# Tuning a minibinder against a RelE/ParE family toxin

Our target was a type II toxin-antitoxin system RelE/ParE family toxin from Lachnospiraceae.

Target sequence: MLNVDFYHKSNGECSVREYLDSLTPKLRTKMLRSIMLLEEFGTGLRMPYSGAIGDGIFELRSIVGNDITRVLYFFVEGNTAILTNGFTKKTQKTPAGKIKKANLYRTDYYMKNNSKE

Starting binder: QKRDWEKIYKRMKRLFRKYTGNDGFVEYFDEVFESVISEVSDDVSDDELMERVFSKFEKYIKKLRQ

Computed backbone of the complex, before any changes:
């Protein structure tokens, strides 16, 4: 069972929580369900629910009608995945700006946690 | 298979705690979860269970965000 945590900025803000808050109840519930599936199956979670998008960044997906809600994440030591940011898009391609933000958050995560180790 | 309500409860509660970011929600989550499982059959889908719990919890989430 994989531990799943939300990335938090230094000021306490959490991009994934803000994203979830922005969704309709139905979209939010489906994405929360997908997060529970990620916890249960870990690296065993497969397409279409999850996929690698390069450079160690993965995408968790939830589909409701024509809307695809997505949350980006990366793995760290201790059997843990860190959710970085989310977005909704009708197309399959992940916007480069969302990937860039996920990488910025990953870099920040390691800077903060490596200095403590 | 017989549903393991304790496992479902612990998993949903853990996720809702992370989503809400507020340890004070625990009392409300317990009350909402117990209310929902008393109303549903053992055959309820995970999606419907989640929807019912979240729907009842929605007003508390709004309060927590203020």
């Amino acid at each position: 069972m994989l531990n799943v945590d939300f990335y938090h900025k230094s000021n306490g803000e959490c991009s994934v929580r803000e994203y979830l808050d922005s969704l309709t109840p139905k979209l939010r519930t489906k994405m929360l369900r997908s997060i529970m599936l990620l916890e249960e199956f870990g690296t065993g979670l497969r397409m279409p629910y999850s996929g690698a998008i390069g450079d160690g960044i993965f995408e968790l997906r939830s589909i409701v009608g024509n809307d695809i809600t997505r949350v980006l994440y990366f793995f760290v030591e201790g059997n843990t995945a860190i959710l970085t940011n989310g977005f909704t898009k009708k197309t399959q391609k992940t916007p480069a700006g969302k990937i860039k933000k996920a990488n910025l958050y990953r870099t920040d995560y390691y800077m903060k946690n490596n200095s403590k180790e | 298979q017989k549903r393991d309500w304790e496992k479902i409860y612990k998993r949903m509660k853990r996720l809702f705690r992370k989503y809400t970011g507020n340890d004070g929600f625990v009392e409300y989550f317990d009350e909402v979860f117990e209310s929902v499982i008393s109303e549903v059959s053992d055959d309820v889908s995970d999606d419907e269970l989640m929807e019912r719990v979240f729907s009842k919890f929605e007003k508390y989430i709004k309060k927590l965000r203020q």

Every structure and every effect on binding came from computational prediction rather than measurement.

## Mutant 1: D47L and M50D

Here's what D47L and M50D did to this binder: they lowered its predicted affinity. In the binder's third helix, D47 had formed salt bridges with target K30 and R33, while M50 lay against target T29, L32 and M36. Leucine merely touched R33. The new aspartate bridged to R33 but left methionine's patch, so trading polar and greasy positions probably suited neither. We kept the starting design as the running best.

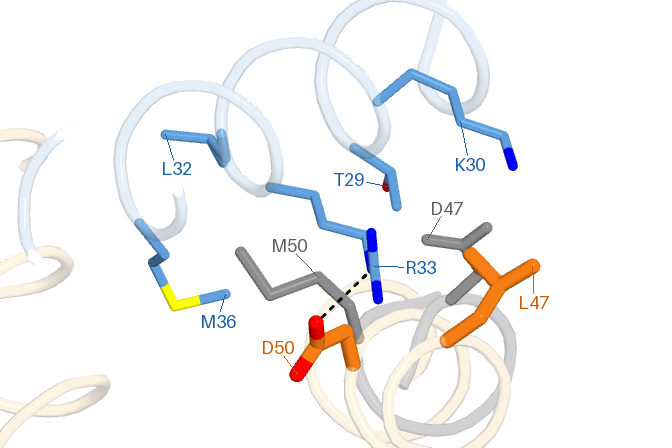
M50D and D47L near target T29, K30, L32, R33 and M36, with old side chains gray, new ones orange and target residues blue. In every panel, a dashed line is a polar contact in that particular model; the description keeps to bonds found in a majority of the models.

## Mutant 2: D46V and R65Y

Relative to the running best, D46V and R65Y made the predicted interaction much weaker. Both sat in the third helix. Valine still touched target R33 but lacked aspartate's salt bridge, and tyrosine lost arginine's bridge to target D21 without finding another partner. Either lost charge pair could have mattered.

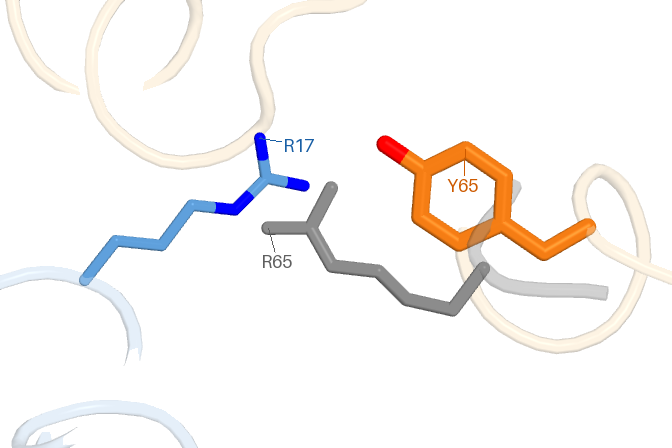
R65Y near target R17, with the old binder overlaid on the new pose.

## Mutant 3: R11K and F25E

Where R11K and F25E were made, predicted affinity fell sharply. R11, in the first helix, had touched target M1 and M36, hydrogen-bonded to the M36 backbone and paired with E40. Binder F25, in the second helix, had no lasting target contact. The mutant could not be placed reliably, so we had no new contacts to explain the fall.

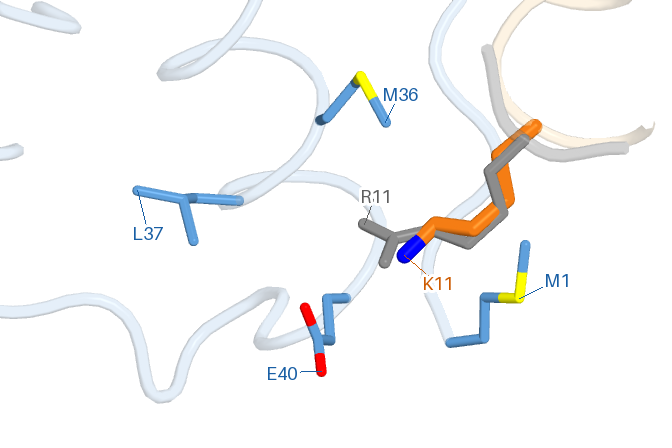
R11K beside target M1, M36, L37 and E40.

## Mutant 4: L15V and D47N

With the running best as the baseline, L15V and D47N lowered predicted affinity. L15 reached from the first helix into a hydrophobic patch of target F6, L32, I35 and M36, and the shorter valine no longer reached F6. Neutral asparagine gave up the bridges to target K30 and R33. Both reach and charge may have counted.

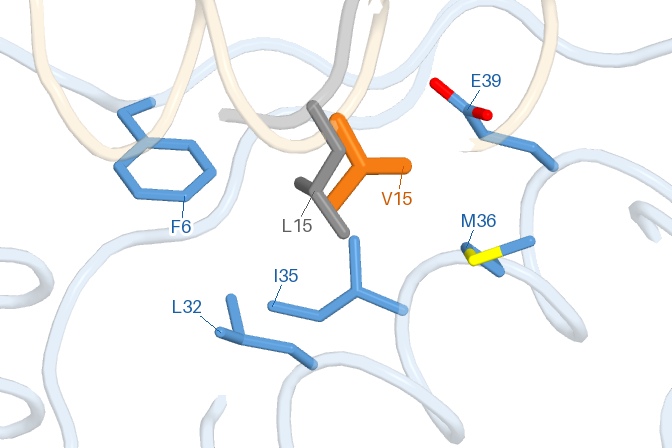
L15V among target F6, L32, I35, M36 and E39.

## Mutant 5: T20L and R65V

We evaluated T20L and R65V, which hurt predicted binding. Leucine, in the first helix, gained a backbone hydrogen bond to target R17, but binder K18 lost its own. Valine offered no substitute for R65's bridge to target D21, a plausible cost shared with mutant 2.

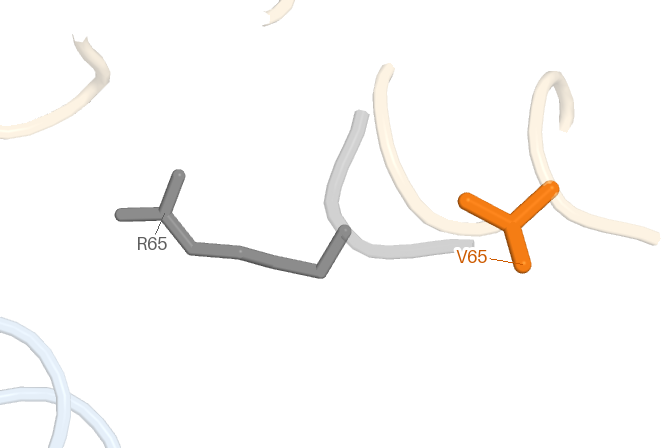
R65V, with the old binder overlaid on the new pose and no target residue near enough to draw.

## Mutant 6: K18H and Y19H

Here's what K18H and Y19H did: they greatly lowered predicted affinity. In the first helix, K18 had made polar contacts with target N3, V4 and D5. Y19 had nestled among target R17, L20, D21, R28 and L32, its hydrogen bonds including D21 and R28. No trustworthy binding arrangement emerged, perhaps because the shorter histidines could not span those gaps.

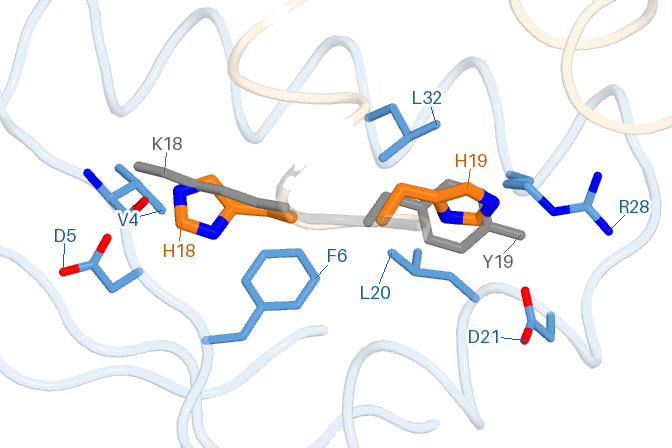
Y19H and K18H near target V4, D5, F6, L20, D21, R28 and L32.

## Mutant 7: R11K and D46E

Relative to the running best, R11K and D46E made the modelled interaction weaker. Both preserved charge, and the bridges to target E40 and R33 survived. But lysine lost arginine's contact with target M1 and its hydrogen bond to the M36 backbone, suggesting that charge alone was not enough.

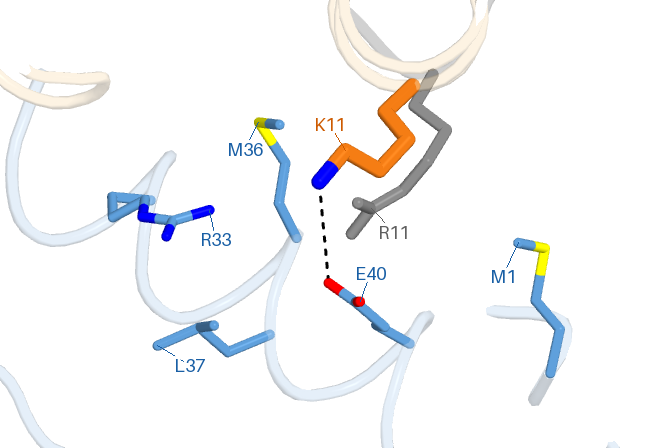
R11K near target M1, R33, M36, L37 and E40.

## Mutant 8: K18I, M50L and E51M

Where K18I, M50L and E51M were made, predicted affinity climbed. Isoleucine traded lysine's polar bonds for close contact with the target strand at V4, D5 and F6. Leucine kept target T29 and L32 and exchanged M36 for R33. Next door, E51 had only grazed target T29, whereas methionine rested against both P25 and T29. Burying more nonpolar surface probably helped, though we could not single out one replacement. This became the running best.

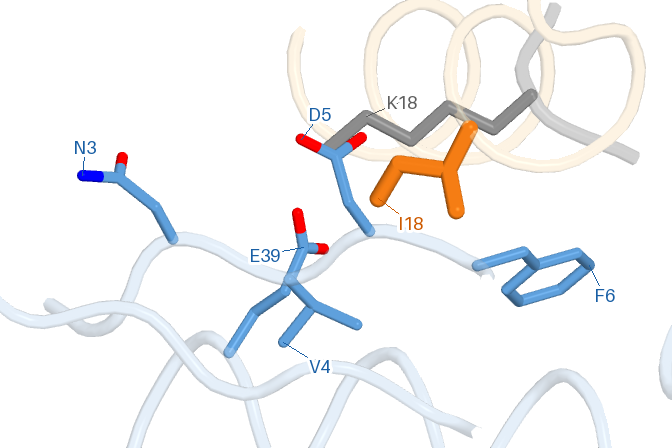
K18I beside target N3, V4, D5, F6 and E39.

## Mutant 9: R14A and Y19F

With the new running best as the baseline, R14A and Y19F lowered predicted affinity steeply, and the mutant's placement became uncertain. Alanine could not form the salt bridge that R14, in the first helix, made with target E39. Phenylalanine kept the ring but lacked the hydroxyl for bonding to target D21. Either might have been an anchor.

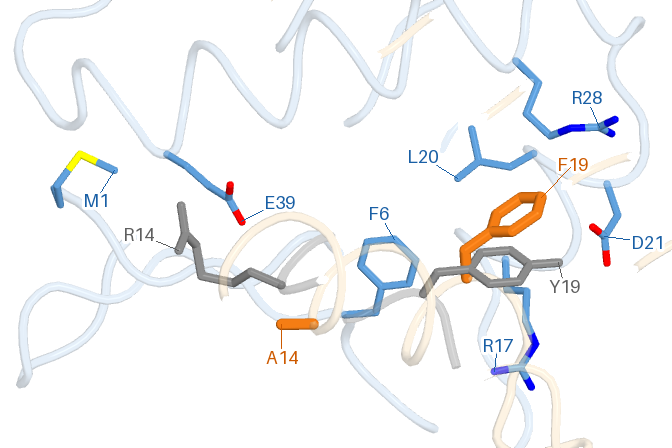
Y19F and R14A near target M1, F6, R17, L20, D21, R28 and E39.

## Mutant 10: R17Q and G21Y

We evaluated R17Q and G21Y, which hurt predicted binding. Binder position 17, in the first helix, held no lasting target contact either way. In the following loop, glycine had only brushed target H8 and R17, while tyrosine settled against H8. That added contact did not explain the decline.

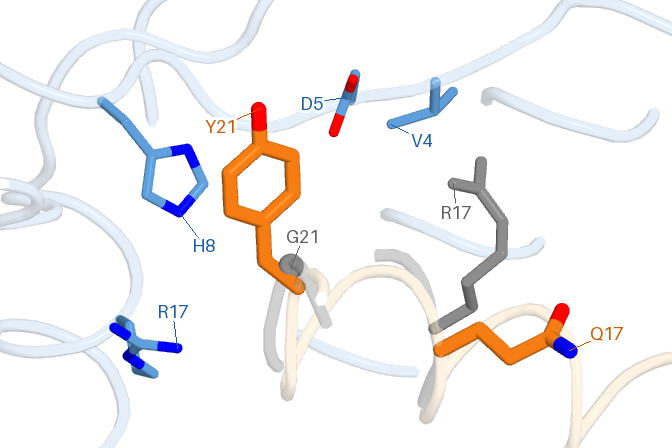
G21Y and R17Q near target V4, D5, H8 and R17.

## Mutant 11: Y19R, D46N and M51F

Here's what Y19R, D46N and M51F did: they cut predicted affinity drastically. Binder D46 now only skimmed target R33, but Y19 had held target R17 and D21, and M51 had covered P25 and T29. Without a dependable model of the complex, we could only suspect the tyrosine, which mutants 6 and 9 had also lost.

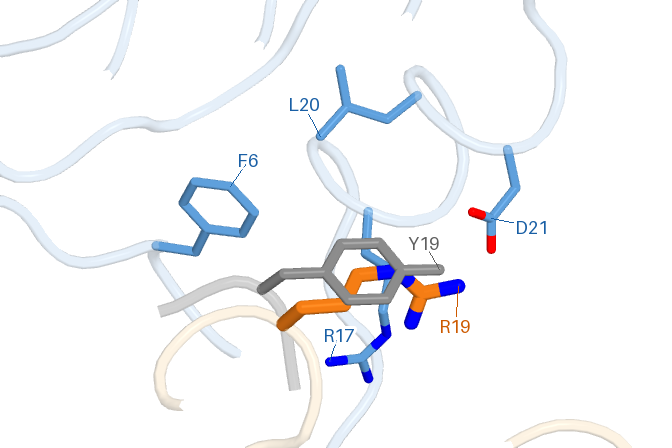
Y19R near target F6, R17, L20 and D21, with the mutant overlaid on the earlier pose.

## Mutant 12: R17Y, G21V and L50H

Relative to the running best, R17Y, G21V and L50H made the predicted interaction far weaker. The tyrosine stayed clear of the target, and valine leaned on target R17. Histidine touched target R33 and M36 but left T29 and L32, while binder I18 lost target V4 and D5. As with aspartate earlier, a polar side chain seemed a poor fit at position 50.

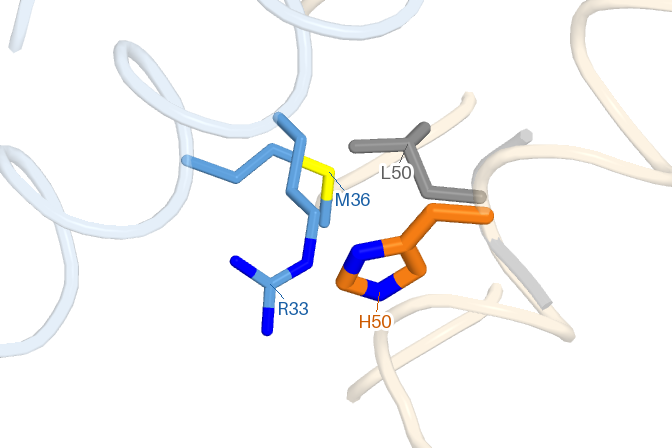
L50H beside target R33 and M36, with the old binder overlaid on the new pose.

## Mutant 13: R14L and Y19R

Where R14L and Y19R were made, predicted affinity plunged, and again no convincing complex appeared. Leucine could not pair with target E39, and arginine removed the ring that had lain against target R17 and D21. The same two positions had changed in mutant 9, so their roles remained entangled.

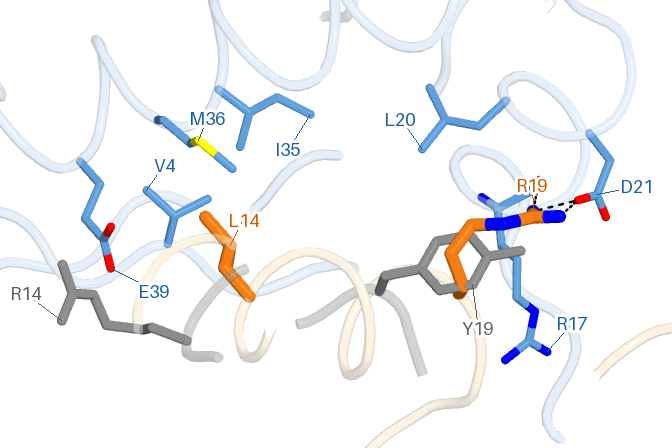
Y19R and R14L near target V4, R17, L20, D21, I35, M36 and E39.

## Mutant 14: D47A and M51K

With the running best as the baseline, D47A and M51K greatly lowered predicted affinity. Alanine abandoned the bridges to target K30 and R33. Lysine lost methionine's contact with target P25 and hardly reached T29. Removing an acid and adding a base probably both sat badly with this positively charged helix.

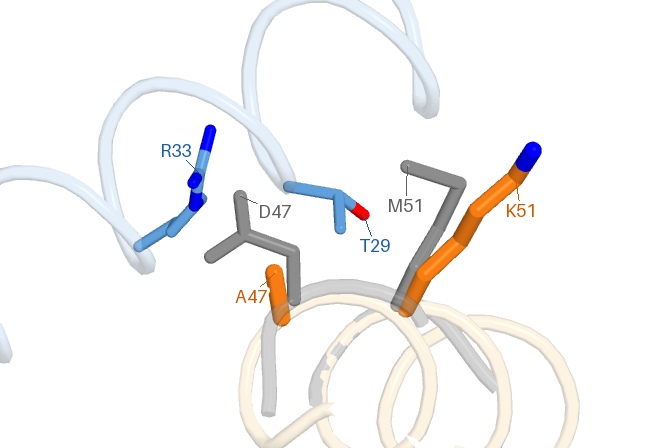
D47A and M51K near target T29 and R33, with the old binder overlaid on the new pose.

## Mutant 15: F25E and E58R

We evaluated F25E and E58R, which helped predicted binding. Binder position 25 remained away from the target. In the third helix, E58 had bridged to target R28 while sitting near the like-charged D21. Arginine reversed this, bridging to target D21 and lying along R28 despite their shared charge, which may have been the better bargain. F25E was evidently tolerable here, casting some suspicion on R11K in mutant 3. Both replacements entered the running best.

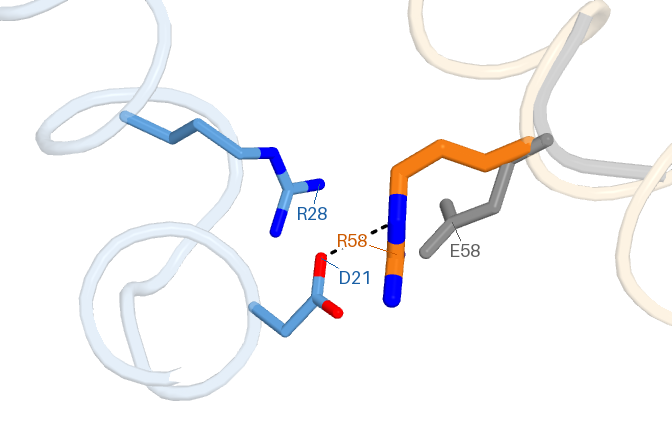
E58R beside target D21 and R28.

## Mutant 16: D47A and F54Y

Here's what D47A and F54Y did: they lowered predicted affinity severely. In the third helix, tyrosine kept phenylalanine's contacts with target R28 and L32 and added a hydrogen bond to target D21. Alanine, however, again lost the bridges to K30 and R33, and binder D46 lost its bridge to R33 too. The missing charge pairs seemed the likelier cause.

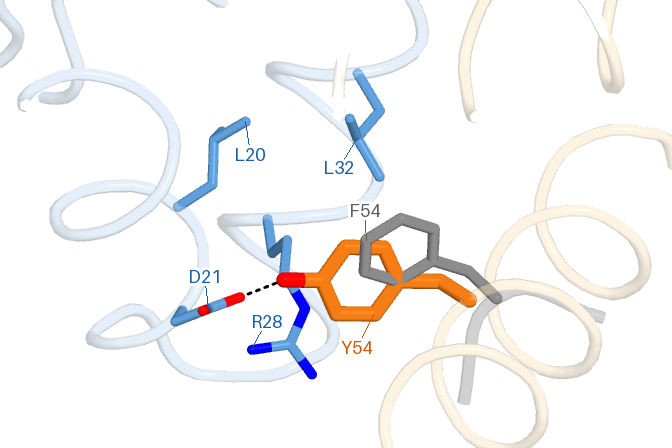
F54Y among target L20, D21, R28 and L32.

## Mutant 17: G21D and S55E

Relative to the running best, G21D and S55E made the predicted interaction stronger. In the binder's loop, aspartate touched and hydrogen-bonded to target H8, a bond that tyrosine and valine had not made. In the third helix, S55 had found no steady partner, but glutamate reached target P25 and bridged to R28, plausibly restoring the pairing that E58R had removed. We kept both.

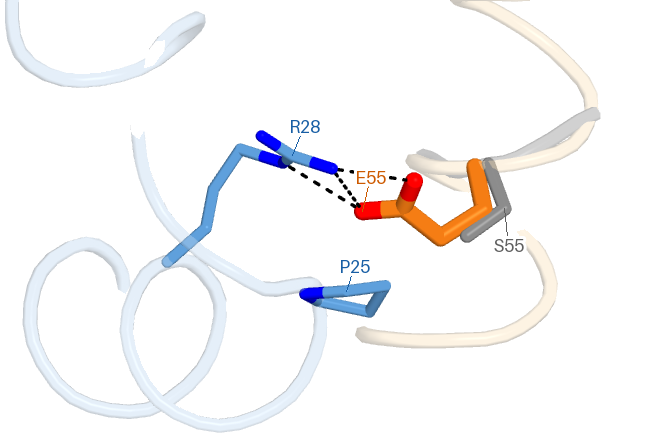
S55E beside target P25 and R28.

## What this target wanted

Mutant 17 was the best overall, with far stronger predicted binding than the start and a confidently modelled interface. It carried K18I, G21D, F25E, M50L, E51M, S55E and E58R.

Final binder: QKRDWEKIYKRMKRLFRIYTDNDGEVEYFDEVFESVISEVSDDVSDDELLMRVFEKFRKYIKKLRQ

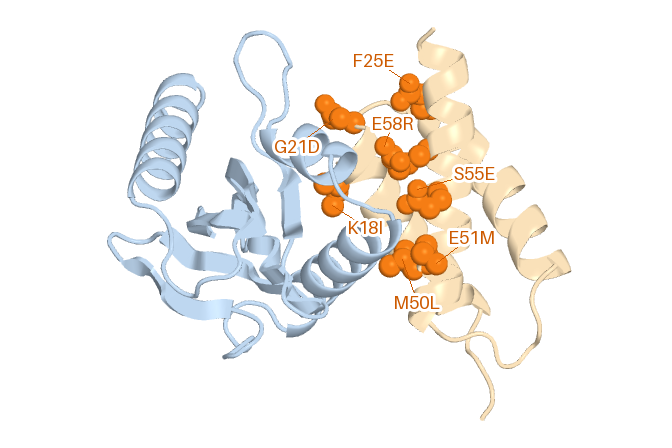
The final complex, with the target pale blue, the binder pale orange and side chains that differ from the start as orange spheres.

Replacements always came in groups, so our lessons about single positions were inferences. The predictions favored a nonpolar center: binder L15, L50 and F54 around target L32, I18 on the V4 to F6 strand, and M51 over P25 and T29. They also favored tyrosine at binder position 19, holding target R17 and D21.

Around that center, they favored matched polar partners. Binder R11 and R14 met target E40 and E39, binder D47 met K30 and R33, and binder E55 and R58 met target R28 and D21, respectively. An aspartate in the binder's loop reached target H8.

The changes to avoid, by these predictions, were replacing Y19 or neutralizing D47, which accompanied a decline every time. Shortening L15, replacing the arginines at 11, 14 or 65, and putting a polar residue at 50 or lysine at 51 also appeared only in mutants predicted to bind more weakly.